# A nanobody against a bacterial cyclophilin-like domain

The surface this nanobody covers on its target, a bacterial cyclophilin-like domain-containing protein, has two kinds of chemistry. One part is a strand carrying charged side chains and a phenylalanine. The other is a short, nonpolar helical turn, with loop residues completing the site.

Target sequence: MDIRVTLDGRAVEADVNDSPAARDLATLLPLTLELRDFDGTERIGYPPRELTTEGAPAPVAARVGDIAYYVPWGNLALFHRDGPSASADLLVLGHIDAAPDRLAGAGRITIEAAS

Starting nanobody: QVQLVESGGGLVQPGGSLRLSCAASGSVSNIILMGWYRQAPGEQRESVASMTEVGVTNYADSVKGRFTISRDNAKNTVALQMNSLKPEDTAVYYCHALQELTVEIAQYWGQGTQVTVSS

Co-folded model of the target and the binder:
């Protein structure tokens, strides 16, 4: 699915993968979240409901620019630094192609379907 | 600036029940999530259950259907009803909270309460 993402009202190139959780996120679009820093590595916000964990692919480590979902807290995370090792609790959903300092300073994300 | 105090741990036989409780005190505005983690000897600390301020819950797969989290936002308390307990549930259980501050999210931990499931 093609998406359109803005950070603080300015468009950025982004994609989501075809995982079940990413498709579940797509059912919530358009989605606007306020973002707060966590641990100096990620900007986090809370969607209005949990995402599915059914059929999740093998875990991968989060890298700068990844959009991920942290299952135990139910938050989306935007990584502006490399995250921890791969874990089944952290579902990578996609990637935002923006400079790390722009990711680190993001106060608001809007995600919309492009089509 | 938030203190978390757990209670309700103890020794119980397999198949039994316990109810854990945790109260938050101090500067308790904007507690956006409360929940429970546990850690068995030699294991990593793992999340058990959480609830957001609007009632969205998440459970570890190993406890779904057996554990129920509840939250009283007016009293800033969270509880964990643990039913059908198994020996593998034996661990120290930690209360956990997230507080939304102006520019970041702060994380707080309780001191832990022991739960032992043994015949």
């Amino acid at each position: 699915m093609d998406i359109r993402v803005t950070l603080d009202g300015r468009a950025v190139e982004a994609d989501v993968n075809d995982s079940p959780a990413a498709r579940d996120l797509a059912t919530l679009l358009p989605l606007t979240l306020e973002l707060r820093d966590f641990d100096g590595t990620e900007r986090i916000g809370y969607p209005p409901r949990e995402l599915t964990t059914e059929g999740a692919p093998a875990p991968v480590a989060a890298r700068v620019g990844d959009i991920a979902y942290y299952v135990p807290w139910g938050n989306l995370a935007l990584f502006h630094r490399d995250g921890p090792s791969a874990s089944a609790d952290l579902l990578v959903l996609g990637h935002i192609d923006a400079a790390p300092d722009r990711l680190a300073g993001a106060g608001r994300i809007t995600i919309e379907a492009a089509s | 600036q938030v203190q978390l105090v757990e209670s309700g741990g103890g020794l119980v036989q397999p198949g039994g029940s316990l109810r854990l409780s945790c109260a938050a005190s101090g500067s308790v505005s904007n507690i956006i999530l409360m929940g429970w983690y546990r850690q068995a000897p030699g294991e990593q600390r793992e999340s058990v259950a959480s609830m957001t301020e609007v009632g969205v819950t998440n459970y570890a797969d190993s406890v779904k259907g057996r554990f129920t989290i509840s939250r009283d936002n007016a009293k800033n308390t969270v509880a964990l009803q643990m039913n059908s307990l198994k020996p593998e549930d034996t661990a120290v259980y930690y209360c956990h909270a997230l507080q939304e501050l102006t520019v970041e999210i702060a994380q707080y931990w309780g001191q832990g309460t022991q739960v032992t499931v043994s015949s």

The target's strand supplies R36, D37 and F38, its helical turn V71, P72 and W73, and its loops Y46 and E50. Numbering runs sequentially along each chain, not by an antibody scheme. Every structure and binding outcome here is computed, and none is measured. Each variant is built on and compared with the template, the best design so far.

## L98I

The predicted effect of L98I on binding is essentially none. The nanobody has no reliable placement on the target with either isomer at this CDR3 position, so there are no contacts to compare. Leucine stays.

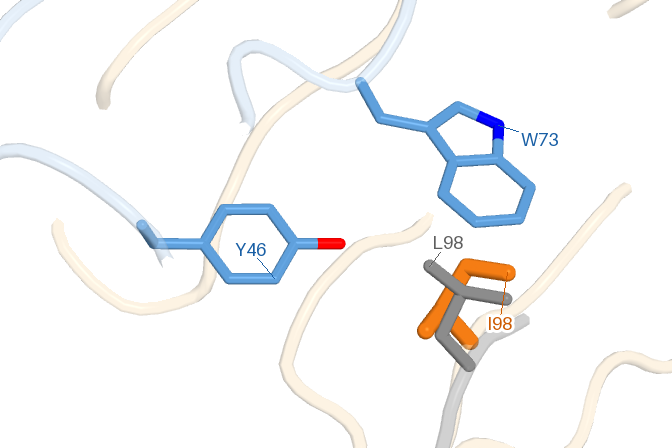
L98I near target Y46 and W73, with the old side chain gray, the new one orange and target residues blue. Only one of the repeated predictions is pictured each time, with dashes for its possible hydrogen bonds; the description keeps to bonds found in a majority of the models.

## V56W

With V56W applied, predicted binding is greatly enhanced. The nanobody now settles into a defined position, with its new CDR2 tryptophan just grazing target E50. An indole offers much more surface to bury than valine, but that light touch alone does not explain so large a gain. This becomes the template.

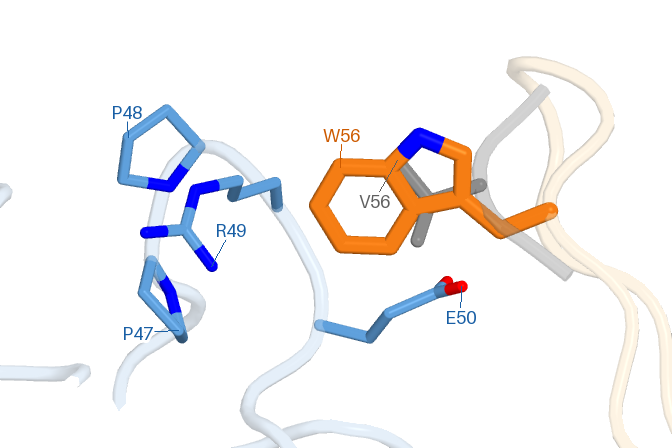
V56W with target P47, P48, R49 and E50.

## T102E

T102E is predicted to bind more tightly than the template. The CDR3 threonine hydrogen-bonds through its backbone to target R36, whereas the glutamate only brushes that arginine. Attraction between opposite charges may help, although no salt bridge appears. We keep the swap.

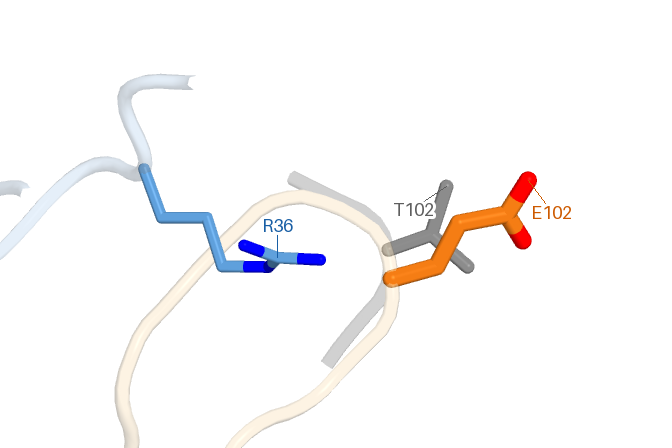
T102E beside target R36.

## Q107F

Here we model Q107F, and it appears to impair binding. The CDR3 glutamine rests against target F38, and phenylalanine keeps that contact while also reaching target W73. Adding a ring to two aromatics looks attractive, but it may crowd them or sacrifice a useful polar amide. Glutamine stays.

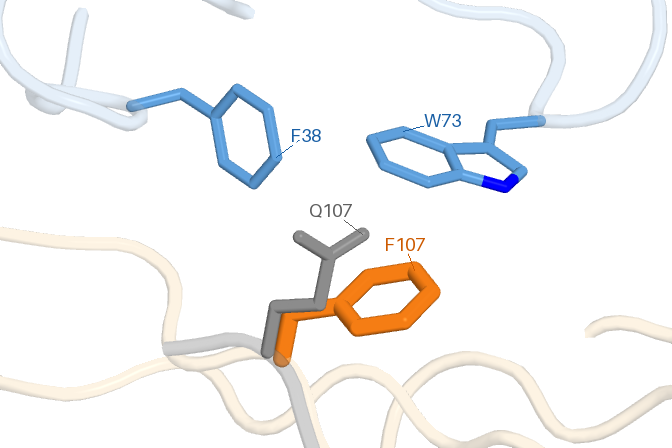
Q107F with target F38 and W73.

## I32W/N58F

For I32W/N58F, predicted binding moves in neither direction. Residue 32 in CDR1 lies against target Y46 before and after, and residue 58 in CDR2 stays on target V71 and P72. The larger rings find no new partners, and the template is unchanged.

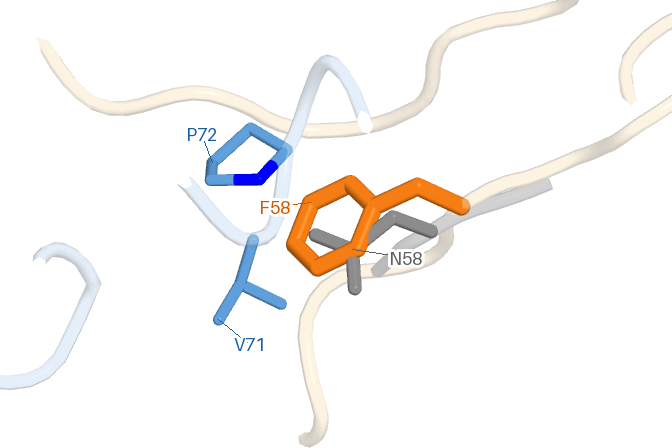
N58F with target V71 and P72.

## L101M

With L101M in place, binding is expected to be maintained. This CDR3 residue hydrogen-bonds to target R36 through its main chain, which methionine does just as leucine did. The side chain presumably matters little in this exchange, and leucine is retained.

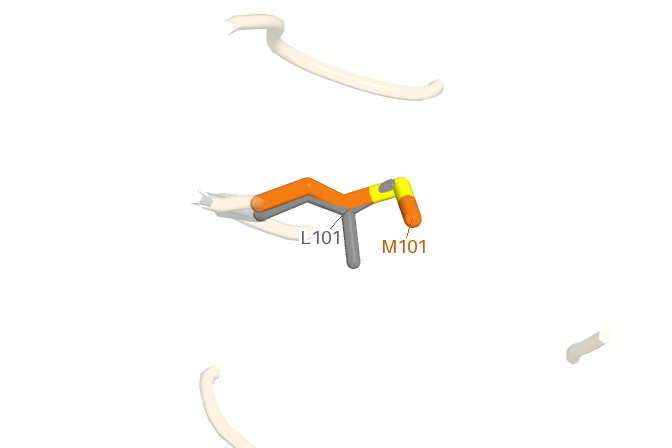
L101M, with no target residue near enough to draw.

## S50R

S50R comes out far looser than the template in the prediction. The small CDR2 serine hydrogen-bonds to the backbone of target P72, and with arginine the nanobody no longer docks convincingly. A long, charged side chain probably cannot fit where a hydroxyl approaches the target so closely. Serine stays.

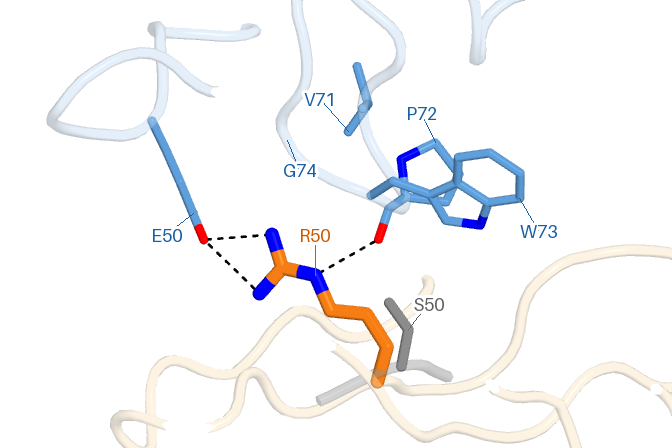
S50R with target E50, V71, P72, W73 and G74.

## Q107E

Modeling Q107E suggests that it severely impairs binding. Like phenylalanine, glutamate keeps the contact with target F38 and adds one with W73. It is nearly the same size as glutamine, so bulk cannot account for both losses. I infer that the neutral amide suits this spot, and that a charge is costly against these aromatic rings. The swap is dropped.

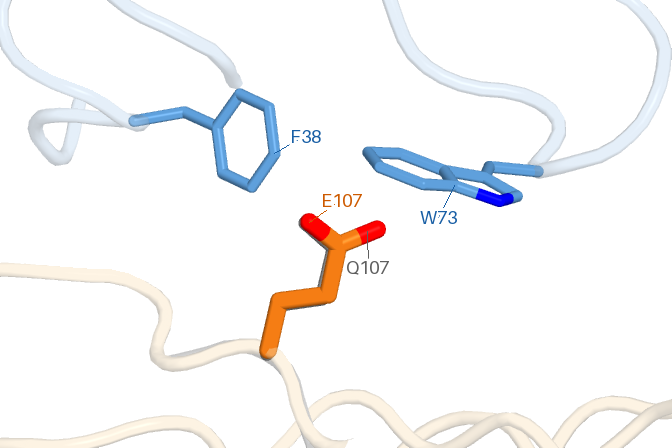
Q107E with target F38 and W73.

## L101M/V103T/E104D

The computed outcome for L101M/V103T/E104D is no real change in binding. In CDR3, residue 101 keeps its backbone bond to target R36, and residue 103 keeps its main-chain pairing with target D37. At 104, the shorter aspartate still lies against D37 but loses the close approach of like charges seen with glutamate. That apparent relief brings no net gain, and the template stands.

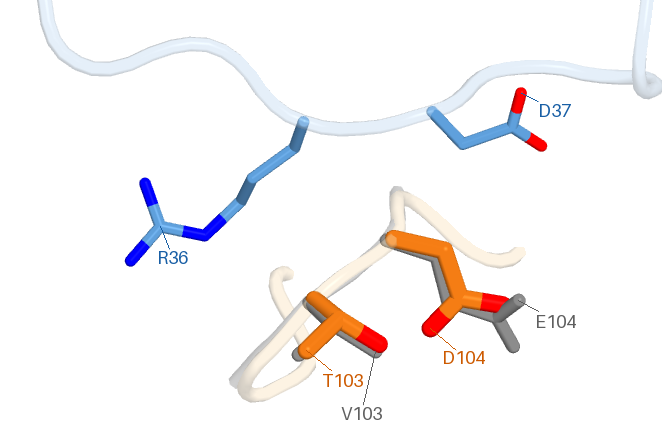
V103T/E104D with target R36 and D37.

## V103T/E104D/A106L

With V103T/E104D/A106L applied, modeled binding is enhanced. T103 preserves the main-chain pairing with target D37, and D104, like the glutamate before it, puts a negative charge near that aspartate. Neither alanine nor leucine at 106 touches the target consistently, so the contacts do not explain the gain. The previous variant hints at a role for A106L, perhaps in shaping CDR3, but that swap is not tested alone. All three are carried forward.

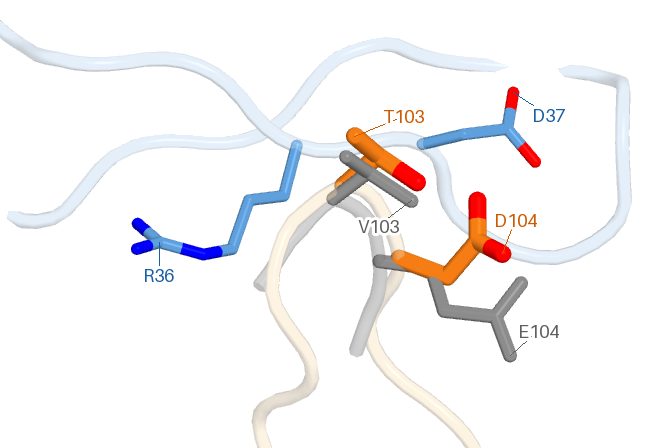
V103T/E104D beside target R36 and D37.

## L101M on the updated template

L101M is predicted to be indistinguishable from this template. The backbone bond to target R36 persists. Elsewhere, the nanobody's W56 gains a hydrogen bond to target E50 and packing against P72 and W73, without any accompanying improvement. We keep leucine.

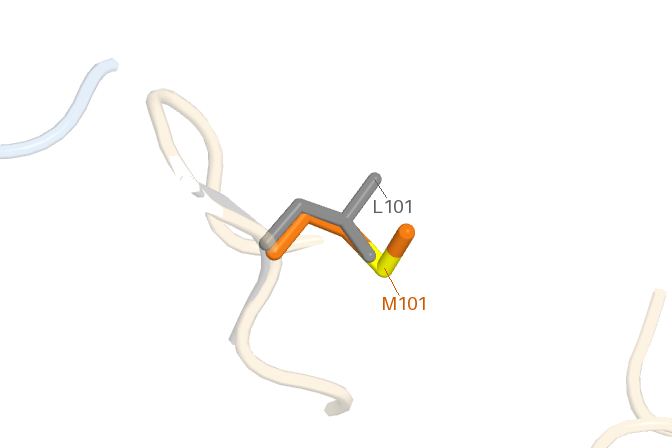
L101M, with no target residue within drawing range.

## L33Y/L101I

The modeled pair L33Y/L101I appears to weaken binding sharply. L33 in CDR1 sits against target W73, and tyrosine keeps that packing while adding hydrogen bonds to the backbone of target P72 and W73. Meanwhile, I101 loses the backbone bond to target R36 and has no lasting contact. The larger ring could displace the interface, or the beta-branched isoleucine could distort CDR3. We cannot separate these effects, and neither swap is kept.

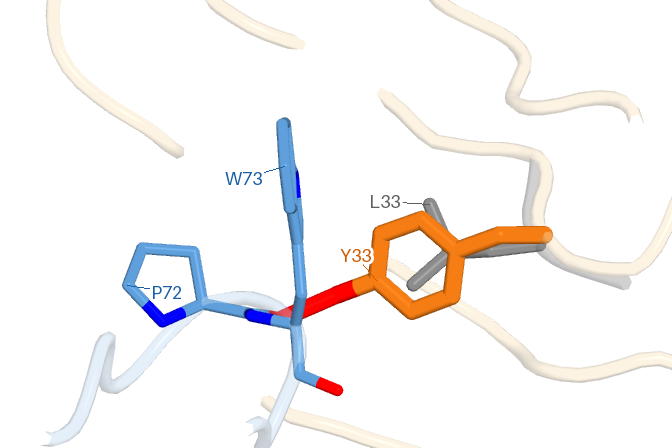
L33Y with target P72 and W73.

## S29F

For S29F, the prediction shows no shift in binding. Neither serine nor phenylalanine at this CDR1 position engages the target steadily, so the added hydrophobic surface presumably goes unused. Serine remains.

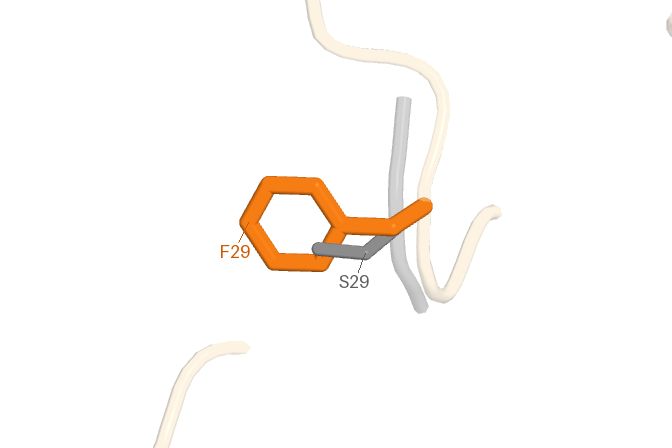
S29F, with no target residue close enough to show.

## E100I/I105W

With E100I/I105W applied, predicted binding is greatly reduced. In the template, E100 lies against target R36 and forms a salt bridge with it. I105 nestles against target R36, F38 and I44 while pairing its backbone with that of D37. The variant has no dependable bound arrangement. Losing the charge pair, overfilling the isoleucine's site, or both could be responsible, and both CDR3 swaps are discarded.

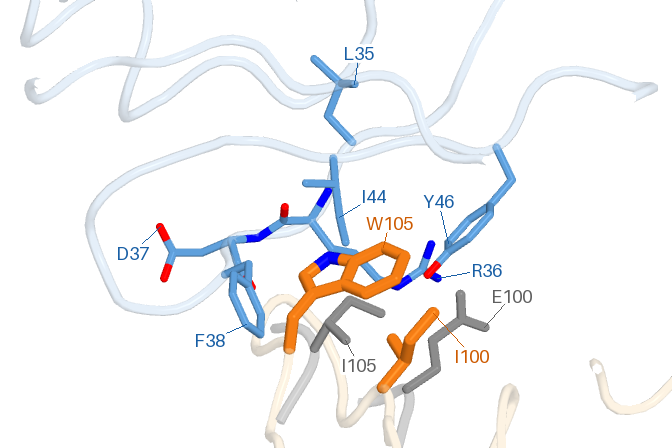
E100I/I105W laid onto the earlier design's pose, with target L35, R36, D37, F38, I44 and Y46.

## E102D/Q107W

E102D/Q107W is expected to bind far more loosely than the template. Beforehand, the backbone of E102 bonds to target R36 and Q107 rests on target F38. Afterward, the nanobody's placement is uncertain. Trouble from tryptophan would fit the earlier losses at 107, but the shortened acid at 102 may also contribute. Neither is adopted.

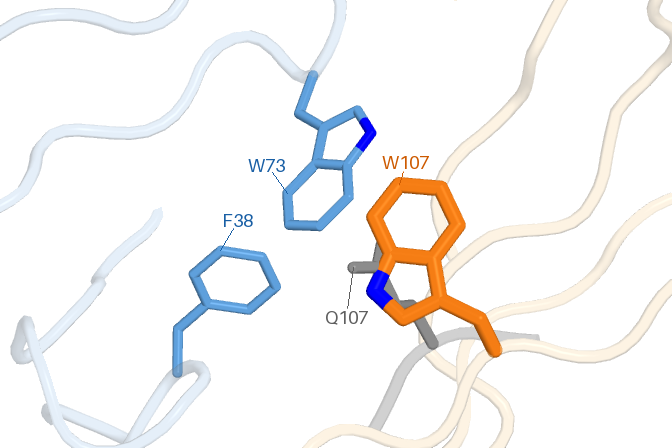
Q107W with target F38 and W73.

## V54D/N58F

Here we model V54D/N58F, and it appears to enhance binding. Residue 54 in CDR2 makes no persistent target contact in either form. F58 covers target V71 and P72 as asparagine did, and its ring plausibly suits those nonpolar side chains better. The nanobody's W56 also gains a hydrogen bond to target E50 and packing against P72 and W73.

The cause remains open, since N58F gave no gain alongside I32W, and the same W56 contacts appeared with L101M without benefit. The credit belongs to the pair, and both swaps enter the template.

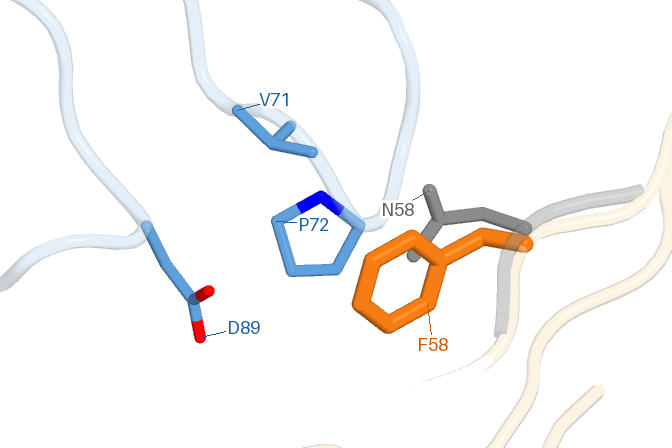
N58F with target V71, P72 and D89.

## F58Y

F58Y is predicted to bind about as well as the template. Either ring lies against target V71 and P72, and the added hydroxyl finds no hydrogen-bond partner on the target. Phenylalanine stays.

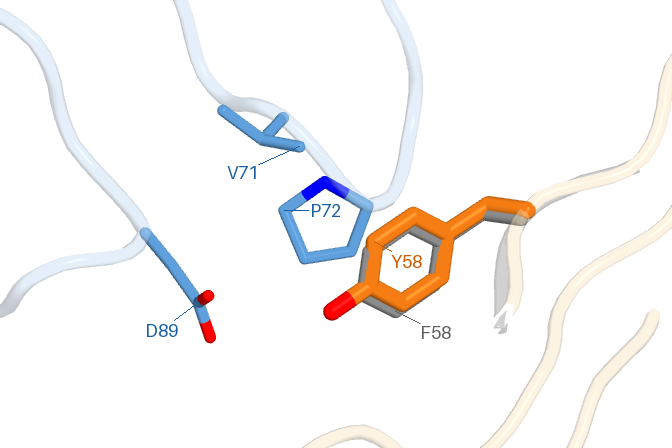
F58Y with target V71, P72 and D89.

## The final design: V54D/V56W/N58F/T102E/V103T/E104D/A106L

The best design overall is the template reached with V54D/N58F. It has a confidently modeled interface and is predicted to bind far better than the starting nanobody.

Final sequence: QVQLVESGGGLVQPGGSLRLSCAASGSVSNIILMGWYRQAPGEQRESVASMTEDGWTFYADSVKGRFTISRDNAKNTVALQMNSLKPEDTAVYYCHALQELETDILQYWGQGTQVTVSS

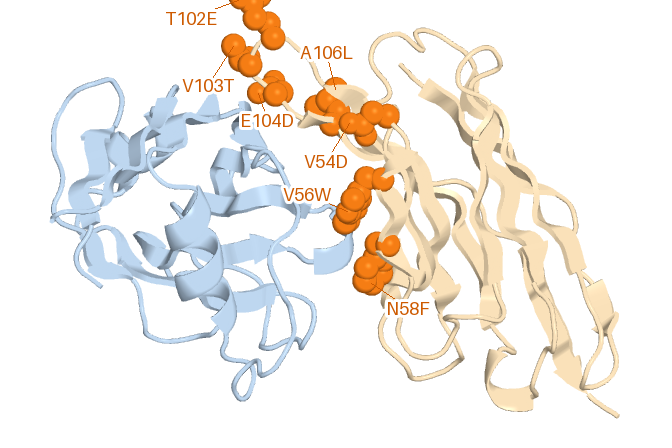
The whole final complex, with the target pale blue, the nanobody pale orange and side chains that differ from the start as orange spheres.

## What this target wants from a binder

Around the target's helical turn, the predictions favor nonpolar packing with a few well-placed hydrogen bonds. Tryptophan at nanobody position 56 gives the clearest single gain, and ends up against target E50, P72, W73 and G74. The nanobody's L33, H96 and L98 also surround W73, while I32 meets target Y46. From the framework, Y37 hydrogen-bonds to target Y70 and W73, and S47 touches P72. Position 58 accepts phenylalanine or tyrosine over target V71 and P72, and position 50 favors the small serine over arginine.

Along the target's strand, the predictions favor a CDR3 that binds largely through its backbone, with residues 101 and 102 bonding to target R36, and 103 and 105 to D37. The favored side chains are glutamates at 100 and 102 near the arginine, a compact hydrophobic isoleucine at 105, and neutral glutamine at 107 against target F38. V103T/E104D/A106L and V54D/N58F are supported only as sets.

The models argue against arginine at 50, an aromatic or acidic residue at 107, and the combinations L33Y/L101I, E100I/I105W and E102D/Q107W. Extra contacts alone are a poor reason to keep a swap here, since several variants gain them while predicted binding stays level or falls.